Engineer: The target is the sigma 54 modulation protein / S30EA ribosomal protein from Bacteroidota.

Target sequence: MTIQLNSDNNLTLHEAFRAQLNTLLSEELSRFGAHITRIEAHFSDENGQKEGQNDKLCKLEARLEGMKPIVVSNNGNTHELAVKGAINKLKTSLDSALGRLNNH

Starting minibinder: SLPEIIETITKIIQNIIQLVLTKLEIAQTKKEIKADKAKLAAVRAAGDDKEKEADVALELKELYQVLDFLYWKYNFTFNKLIKNIKKLIRLLN

Backbone model:
Amino acid sequence: MTIQLNSDNNLTLHEAFRAQLNTLLSEELSRFGAHITRIEAHFSDENGQKEGQNDKLCKLEARLEGMKPIVVSNNGNTHELAVKGAINKLKTSLDSALGRLNNH
Amino acid sequence: SLPEIIETITKIIQNIIQLVLTKLEIAQTKKEIKADKAKLAAVRAAGDDKEKEADVALELKELYQVLDFLYWKYNFTFNKLIKNIKKLIRLLN
Repeated sequence: MTIQLNSDNNLTLHEAFRAQLNTLLSEELSRFGAHITRIEAHFSDENGQKEGQNDKLCKLEARLEGMKPIVVSNNGNTHELAVKGAINKLKTSLDSALGRLNNH
Repeated sequence: SLPEIIETITKIIQNIIQLVLTKLEIAQTKKEIKADKAKLAAVRAAGDDKEKEADVALELKELYQVLDFLYWKYNFTFNKLIKNIKKLIRLLN
């Protein structure tokens, strides 16, 4: 499983956080490793210069072997919360898609 | 510096390749949406397989989510390209 981390032009993902994200994504998605070929994570700040809540956006794209890609997005107060919520949505979508494949 | 110029040109090329690939993925996803719309209409007209109707409707919903993501990804990559072009201009001046 290959992991790619991307950020908006106005956002820098520091090295320690990037390492944390790689570990988090690898561990949380490990049980789907037979199906996932690539994870792309995109981070942005929707608020720009304005203060607000839930303004950190994370989008995840999972590319799957023999299946259509799965995409999810989540907003959070921090980038960590945004990605954790997006991972939970991705796991739910993966479980559902694999359940359909097993029932065919 | 020369290493920075080469790195920035490499990123520009990667951005352009990604834009082309994303555009092709958008076109393919639209074709799949069109096919699934026709399939859904046919299953509904037959009216004899509610499970298949639900499966096709869900697949269509998922395809629209992929299409929305691809439009977002195109804009995201385009903004990256513009920033890298501006950086290259600064490095050459």

Analyst: Every structure and every effect on binding here is computed rather than measured.

Engineer: Is the L63D version a better binder than the starting design?

Analyst: Yes, it's predicted to be the better binder. Leu63, on the binder's second helix, rests against the target's Lys68. Aspartate turns that contact into a salt bridge, and the binder's Asp36 gains one to the same lysine. This positively charged loop residue seems to prefer acidic neighbours. The variant becomes the working design.

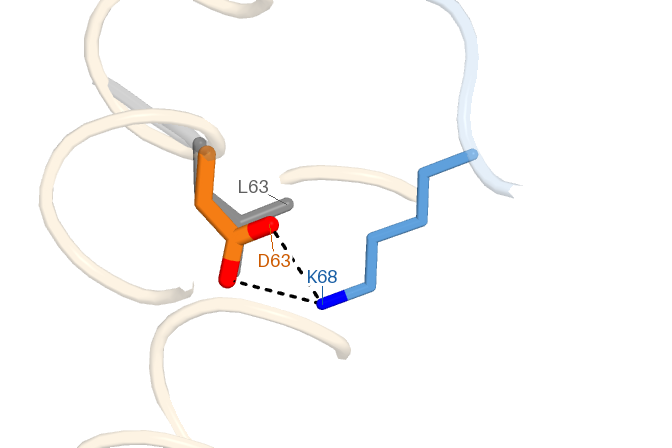
L63D beside target Lys68, with the old side chain gray, the new one orange and the target's residue blue. Here and below, any dashes link polar atoms that lie close in one sampled model; a bond that most other predictions lack is treated as absent in the text.

Engineer: Is K73E beneficial, detrimental or neutral?

Analyst: Strongly detrimental in the prediction. Lys73, on helix 2, forms salt bridges with the target's Glu40 and Glu61, despite target Arg63 lying close by. With glutamate, the complex can't be modelled reliably. The likely trouble is that reversing the charge turns attraction to those acids into repulsion. Lys73 stays.

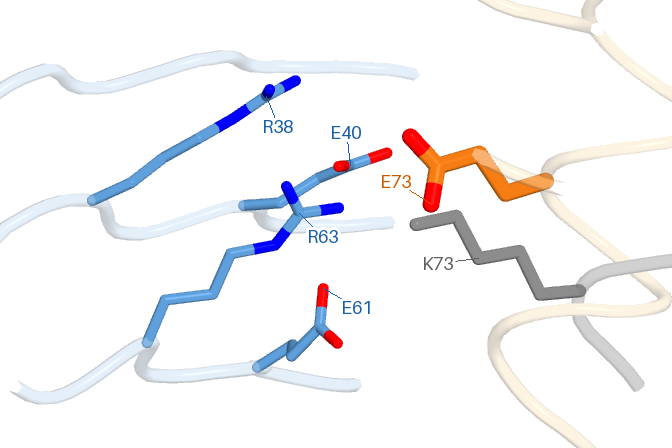
K73E with target Arg38, Glu40, Glu61 and Arg63.

Engineer: If we swap in E25L, does the binder hold onto the target any differently?

Analyst: Yes, it's predicted to lose some hold. Glu25, on helix 1, pairs with the target's Arg63, though it also sits near the like-charged target Glu61. Leucine only grazes the arginine. Losing the salt bridge apparently outweighs any relief from repulsion, so Glu25 remains.

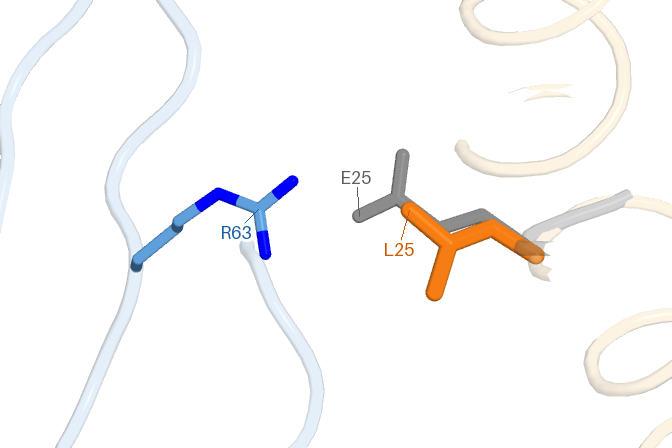
E25L beside target Arg63.

Engineer: Does K73I make this a better binder?

Analyst: No, a far worse one, as computed. Isoleucine has no charge to pair with the target's Glu40 and Glu61, and its placement is uncertain. Since it adds no negative charge either, the result suggests that simply losing lysine's salt bridges is costly. The working design is unchanged.

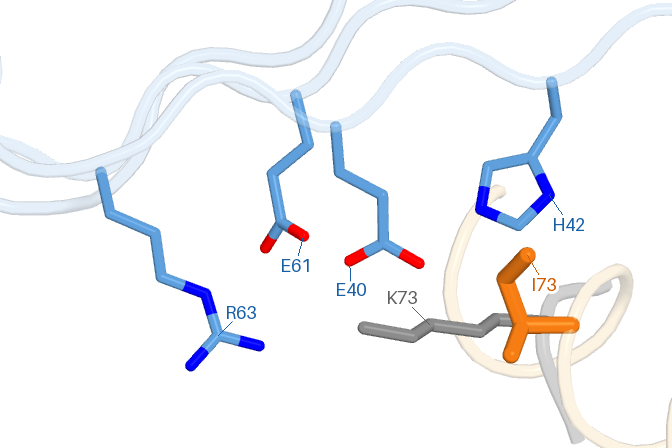
K73I with target Glu40, His42, Glu61 and Arg63.

Engineer: Does the K73R version bind better than the working design?

Analyst: No, it's predicted to be a poorer binder, though the drop is smaller than with glutamate or isoleucine. No dependable structure shows whether the bridges to target Glu40 and Glu61 survive. Keeping the positive charge probably helps, but arginine's broader tip may fit less well beside the target's Arg63. Lysine is kept.

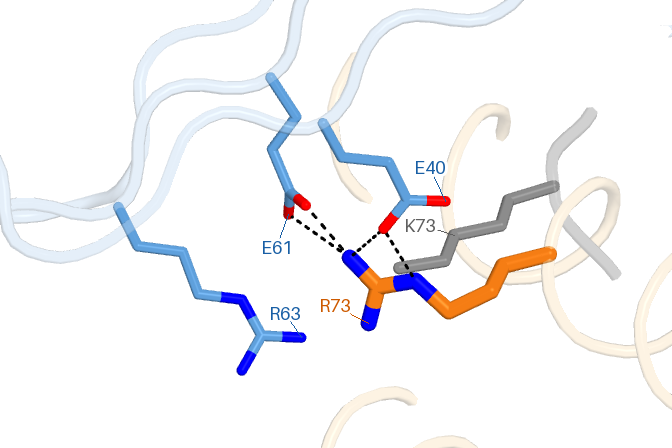
K73R with target Glu40, Glu61 and Arg63.

Engineer: Which label fits E62W/K80T: beneficial, detrimental or neutral?

Analyst: Detrimental, by prediction. On helix 2, Glu62 forms a salt bridge with the target's Arg100, and Lys80 hydrogen-bonds to the backbone of target Ser7. Tryptophan lacks the charge and threonine lacks the reach, so both links may be lost. The new contacts are uncertain, however, and this trial can't divide the blame. Neither substitution is kept.

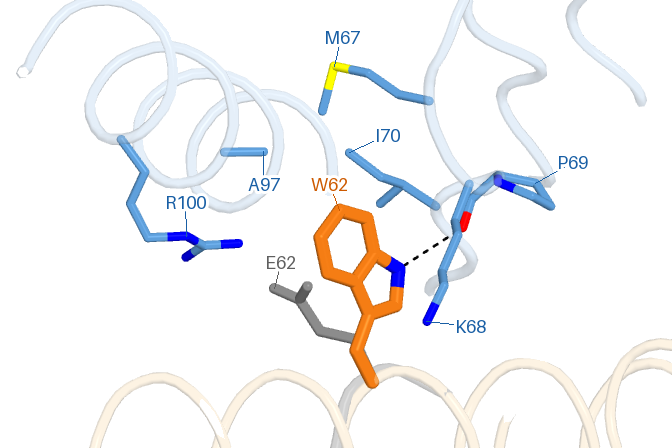
E62W among target residues including Lys68, Pro69, Ile70 and Arg100.

Engineer: With E25I swapped in, does the binder's hold change?

Analyst: Yes, the computed hold weakens. The variant gives no trustworthy bound arrangement, but isoleucine, like leucine, can't replace Glu25's salt bridge to target Arg63. That is a plausible cause for both results, and the glutamate stays.

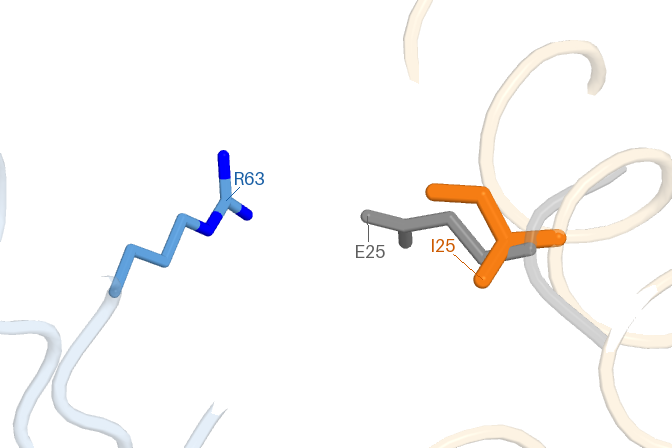
E25I beside target Arg63.

Engineer: Does K83S improve the binder?

Analyst: No, predicted binding is about the same. Lys83, toward the end of helix 2, lies against Asn9 in a target loop, and serine does too. That contact seems to need neither length nor charge. The working design keeps Lys83.

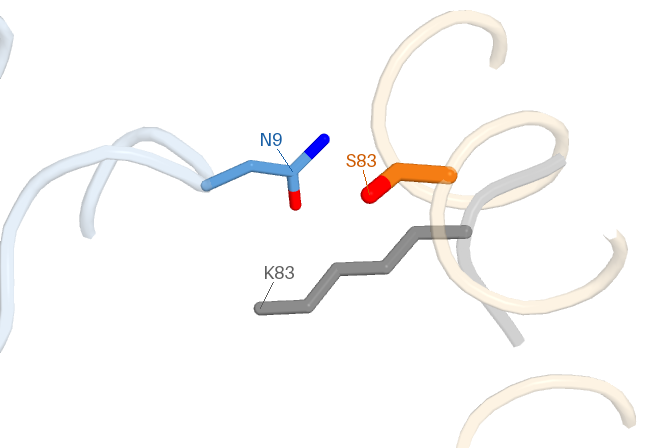
K83S beside target Asn9.

Engineer: Is the E59D version a better binder than the working design?

Analyst: No, they're predicted to be on par. Glu59, on helix 2, has no consistent target contact, and aspartate only brushes the target's Lys68. The binder's Lys73 picks up a contact with target His42, without evident benefit. The substitution isn't carried forward.

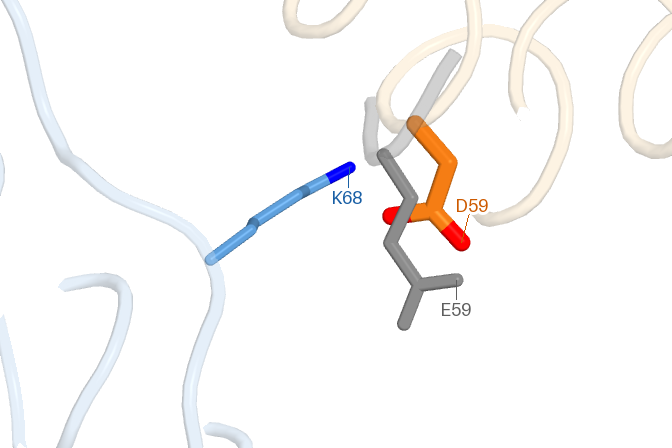
E59D beside target Lys68.

Engineer: Would you call E32D beneficial, detrimental or neutral?

Analyst: Beneficial, as modelled. Glu32, on helix 1, makes only glancing contact with the target's Lys68, whereas aspartate settles against it. The charge is unchanged, so the shorter side chain probably just fits better beside a lysine already paired with binder Asp36 and Asp63. E32D joins the working design.

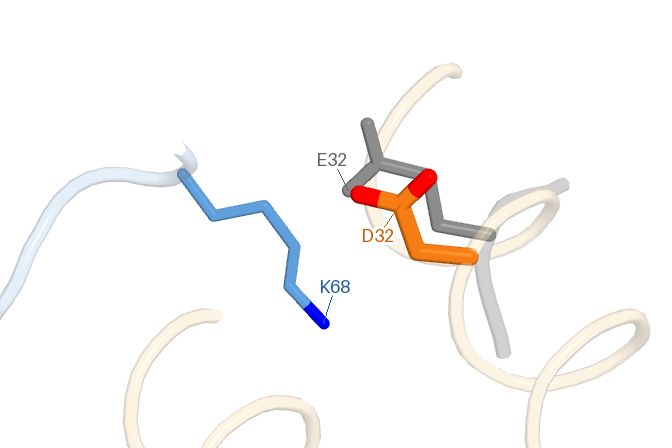
E32D beside target Lys68.

Engineer: If we swap in E62Y, does the binder hold on any differently?

Analyst: Yes, it's expected to hold less well. Glu62's salt bridge to Arg100, on a target helix, disappears, and tyrosine finds no lasting partner. The binder's Leu58 also loses contact with that arginine. Together with the tryptophan-containing variant, this suggests the position suits an acid better than an aromatic ring. Glu62 stays.

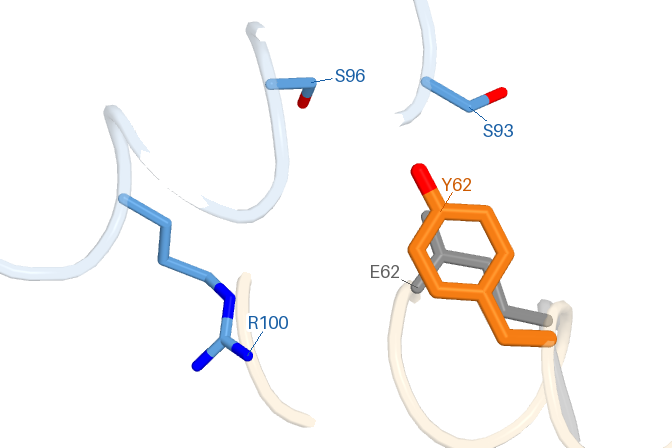
E62Y with target Ser93, Ser96 and Arg100.

Engineer: Does L70F make this a better binder?

Analyst: Yes, in the prediction it does. Leu70, on helix 2, doesn't consistently reach the target. Phenylalanine lies against target Glu61 and Pro69, so the larger ring probably fills space that leucine leaves open. Proline is also a common packing partner for aromatic rings. L70F is carried forward.

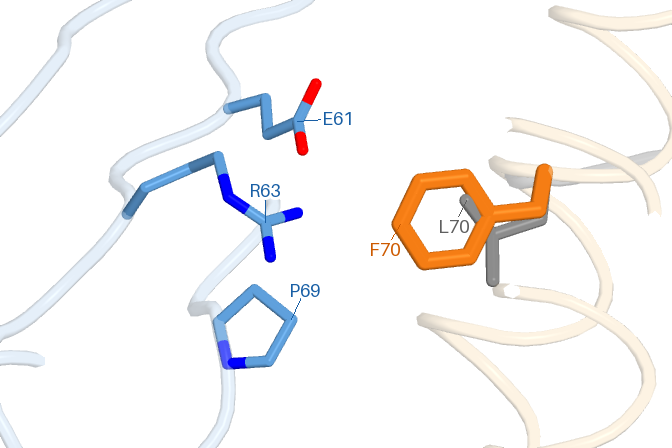
L70F with target Glu61, Arg63 and Pro69.

Engineer: Is the F69H version a better binder than the working design?

Analyst: Yes, it's computed to be the better one. Phe69, on helix 2, covers His42, Lys59, Glu61 and Val71 on the target's strands. Histidine keeps the Glu61 and Val71 contacts and adds a hydrogen bond to Glu61. That polar match may outweigh the reduced packing and the loss of a hydrogen bond between binder Lys80 and target Asn9. The working design takes His69.

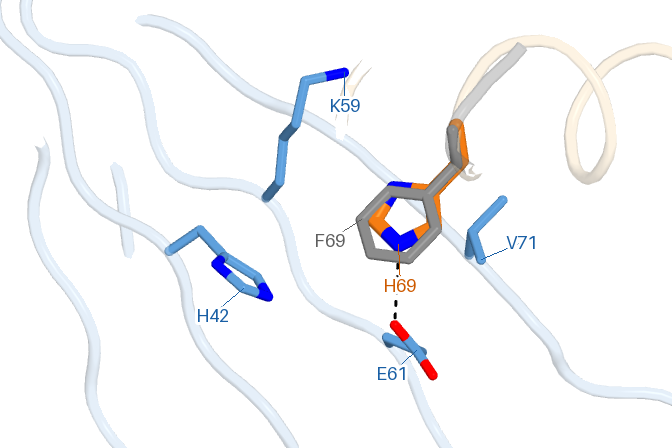
F69H with target His42, Lys59, Glu61 and Val71.

Engineer: Choose one label for E25D/K83G: beneficial, detrimental or neutral.

Analyst: Beneficial, according to the prediction. Asp25 preserves the salt bridge to target Arg63 with a shorter side chain. Gly83 scarcely meets target Asn9, giving up the packing and the hydrogen bond to its backbone that Lys83 makes in the working design. Elsewhere, binder Lys73 gains contact with target His42. These contacts don't clearly explain the gain, and neither substitution can take the credit alone. Both are kept.

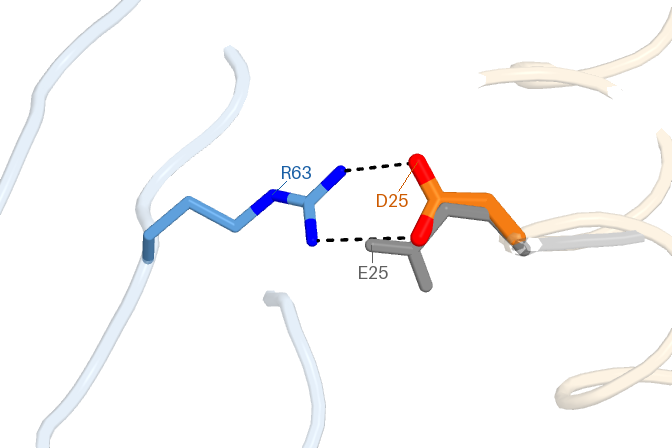
E25D beside target Arg63.

Engineer: Does swapping in D25T change the binder's hold?

Analyst: Yes, the predicted hold loosens. Threonine replaces the salt bridge to target Arg63 with a hydrogen bond. Binder Lys80 regains its bond to target Asn9, but binder Val66, His69 and Lys73 lose the contacts they now have with target Val71, Lys59 and His42, respectively. Polarity alone seems insufficient here, so Asp25 stays.

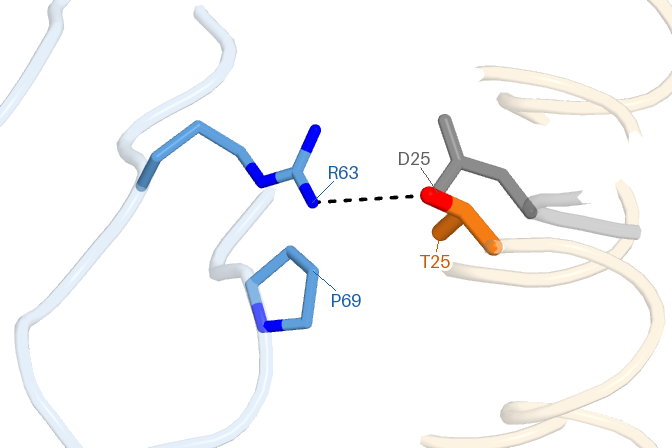
D25T with target Arg63 and Pro69.

Engineer: Does Q65L make the binder any better?

Analyst: No, it's essentially no different as modelled. Glutamine and leucine at this helix 2 position both just skim the target's Val71, probably too lightly for a more hydrophobic side chain to matter. Gln65 remains.

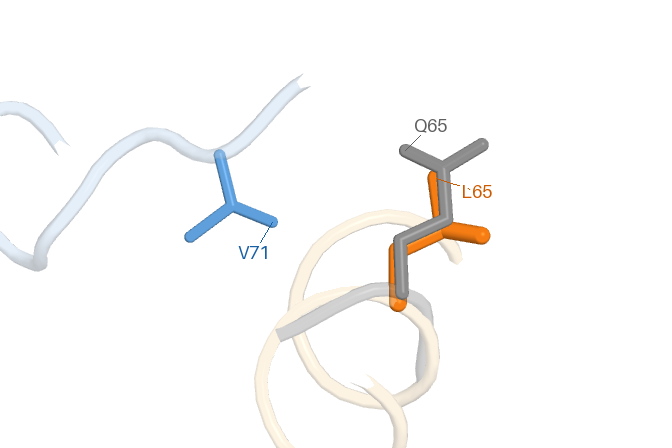
Q65L beside target Val71.

Engineer: Does the W72D version bind better than the working design?

Analyst: No, it's predicted to be the poorer binder. Trp72, on helix 2, spreads across the target's His42, Leu57 and Lys59. Aspartate trades that for a salt bridge to Lys59, while binder His69, Phe70 and Lys73 lose their packing against target Lys59, Glu61 and His42, respectively. The broad ring appears to be worth more than the charge pair, perhaps partly by helping to seat its neighbours. Trp72 is kept.

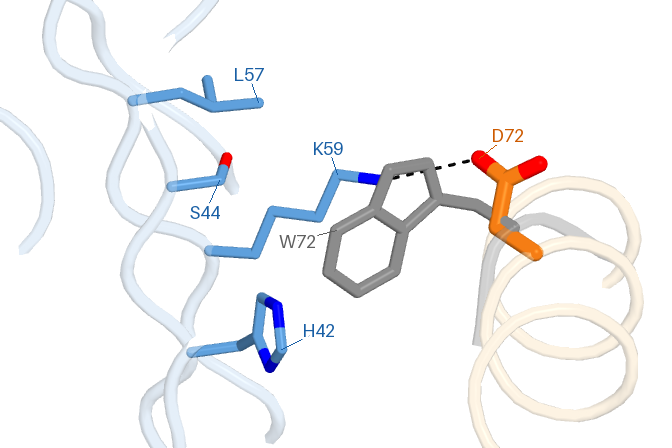
W72D with target His42, Ser44, Leu57 and Lys59.

Engineer: Which design comes out best overall?

Analyst: The one carrying E25D/E32D/L63D/F69H/L70F/K83G. It is predicted to bind far better than the starting design, and its interface is modelled with confidence.

Its sequence: SLPEIIETITKIIQNIIQLVLTKLDIAQTKKDIKADKAKLAAVRAAGDDKEKEADVALELKEDYQVLDHFYWKYNFTFNKLIGNIKKLIRLLN

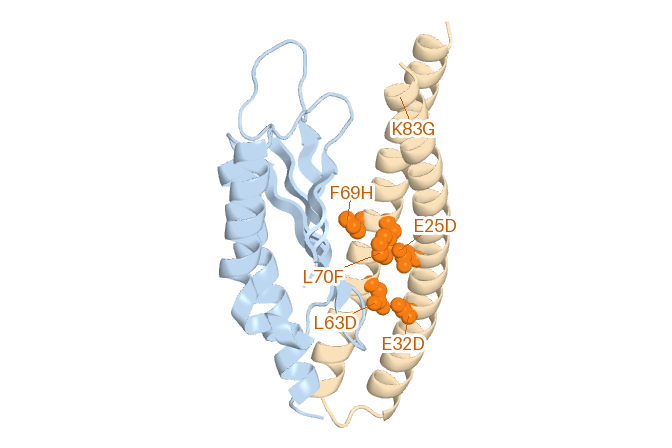
The whole final complex, with the target pale blue, the binder pale orange and the side chains that differ from the start as orange spheres.

Engineer: What does this target want from a binder?

Analyst: The predictions favor matched charges around a patch of ring-shaped side chains. The most sensitive binder position tried is 73, where lysine bridges the target's Glu40 and Glu61. The target's basic residues are best met with acids: binder Asp25 for Arg63, Glu62 for Arg100, and Asp32, Asp36 and Asp63 around Lys68.

Over the target's strands and adjoining loops, the predictions favor the broad ring of binder Trp72, a Phe70 large enough to reach target Pro69, and a His69 that can hydrogen-bond to target Glu61. Binder Phe76 and Lys80 extend the modelled interface around target Ser7, though neither is varied alone. Binder positions 59, 65 and 83 appear more tolerant.

The changes to avoid are replacing Lys73, even with arginine, removing the negative charge at 25 or 62, and exchanging Trp72 for a small acid. A new salt bridge can still come with weaker predicted binding when it costs broad packing.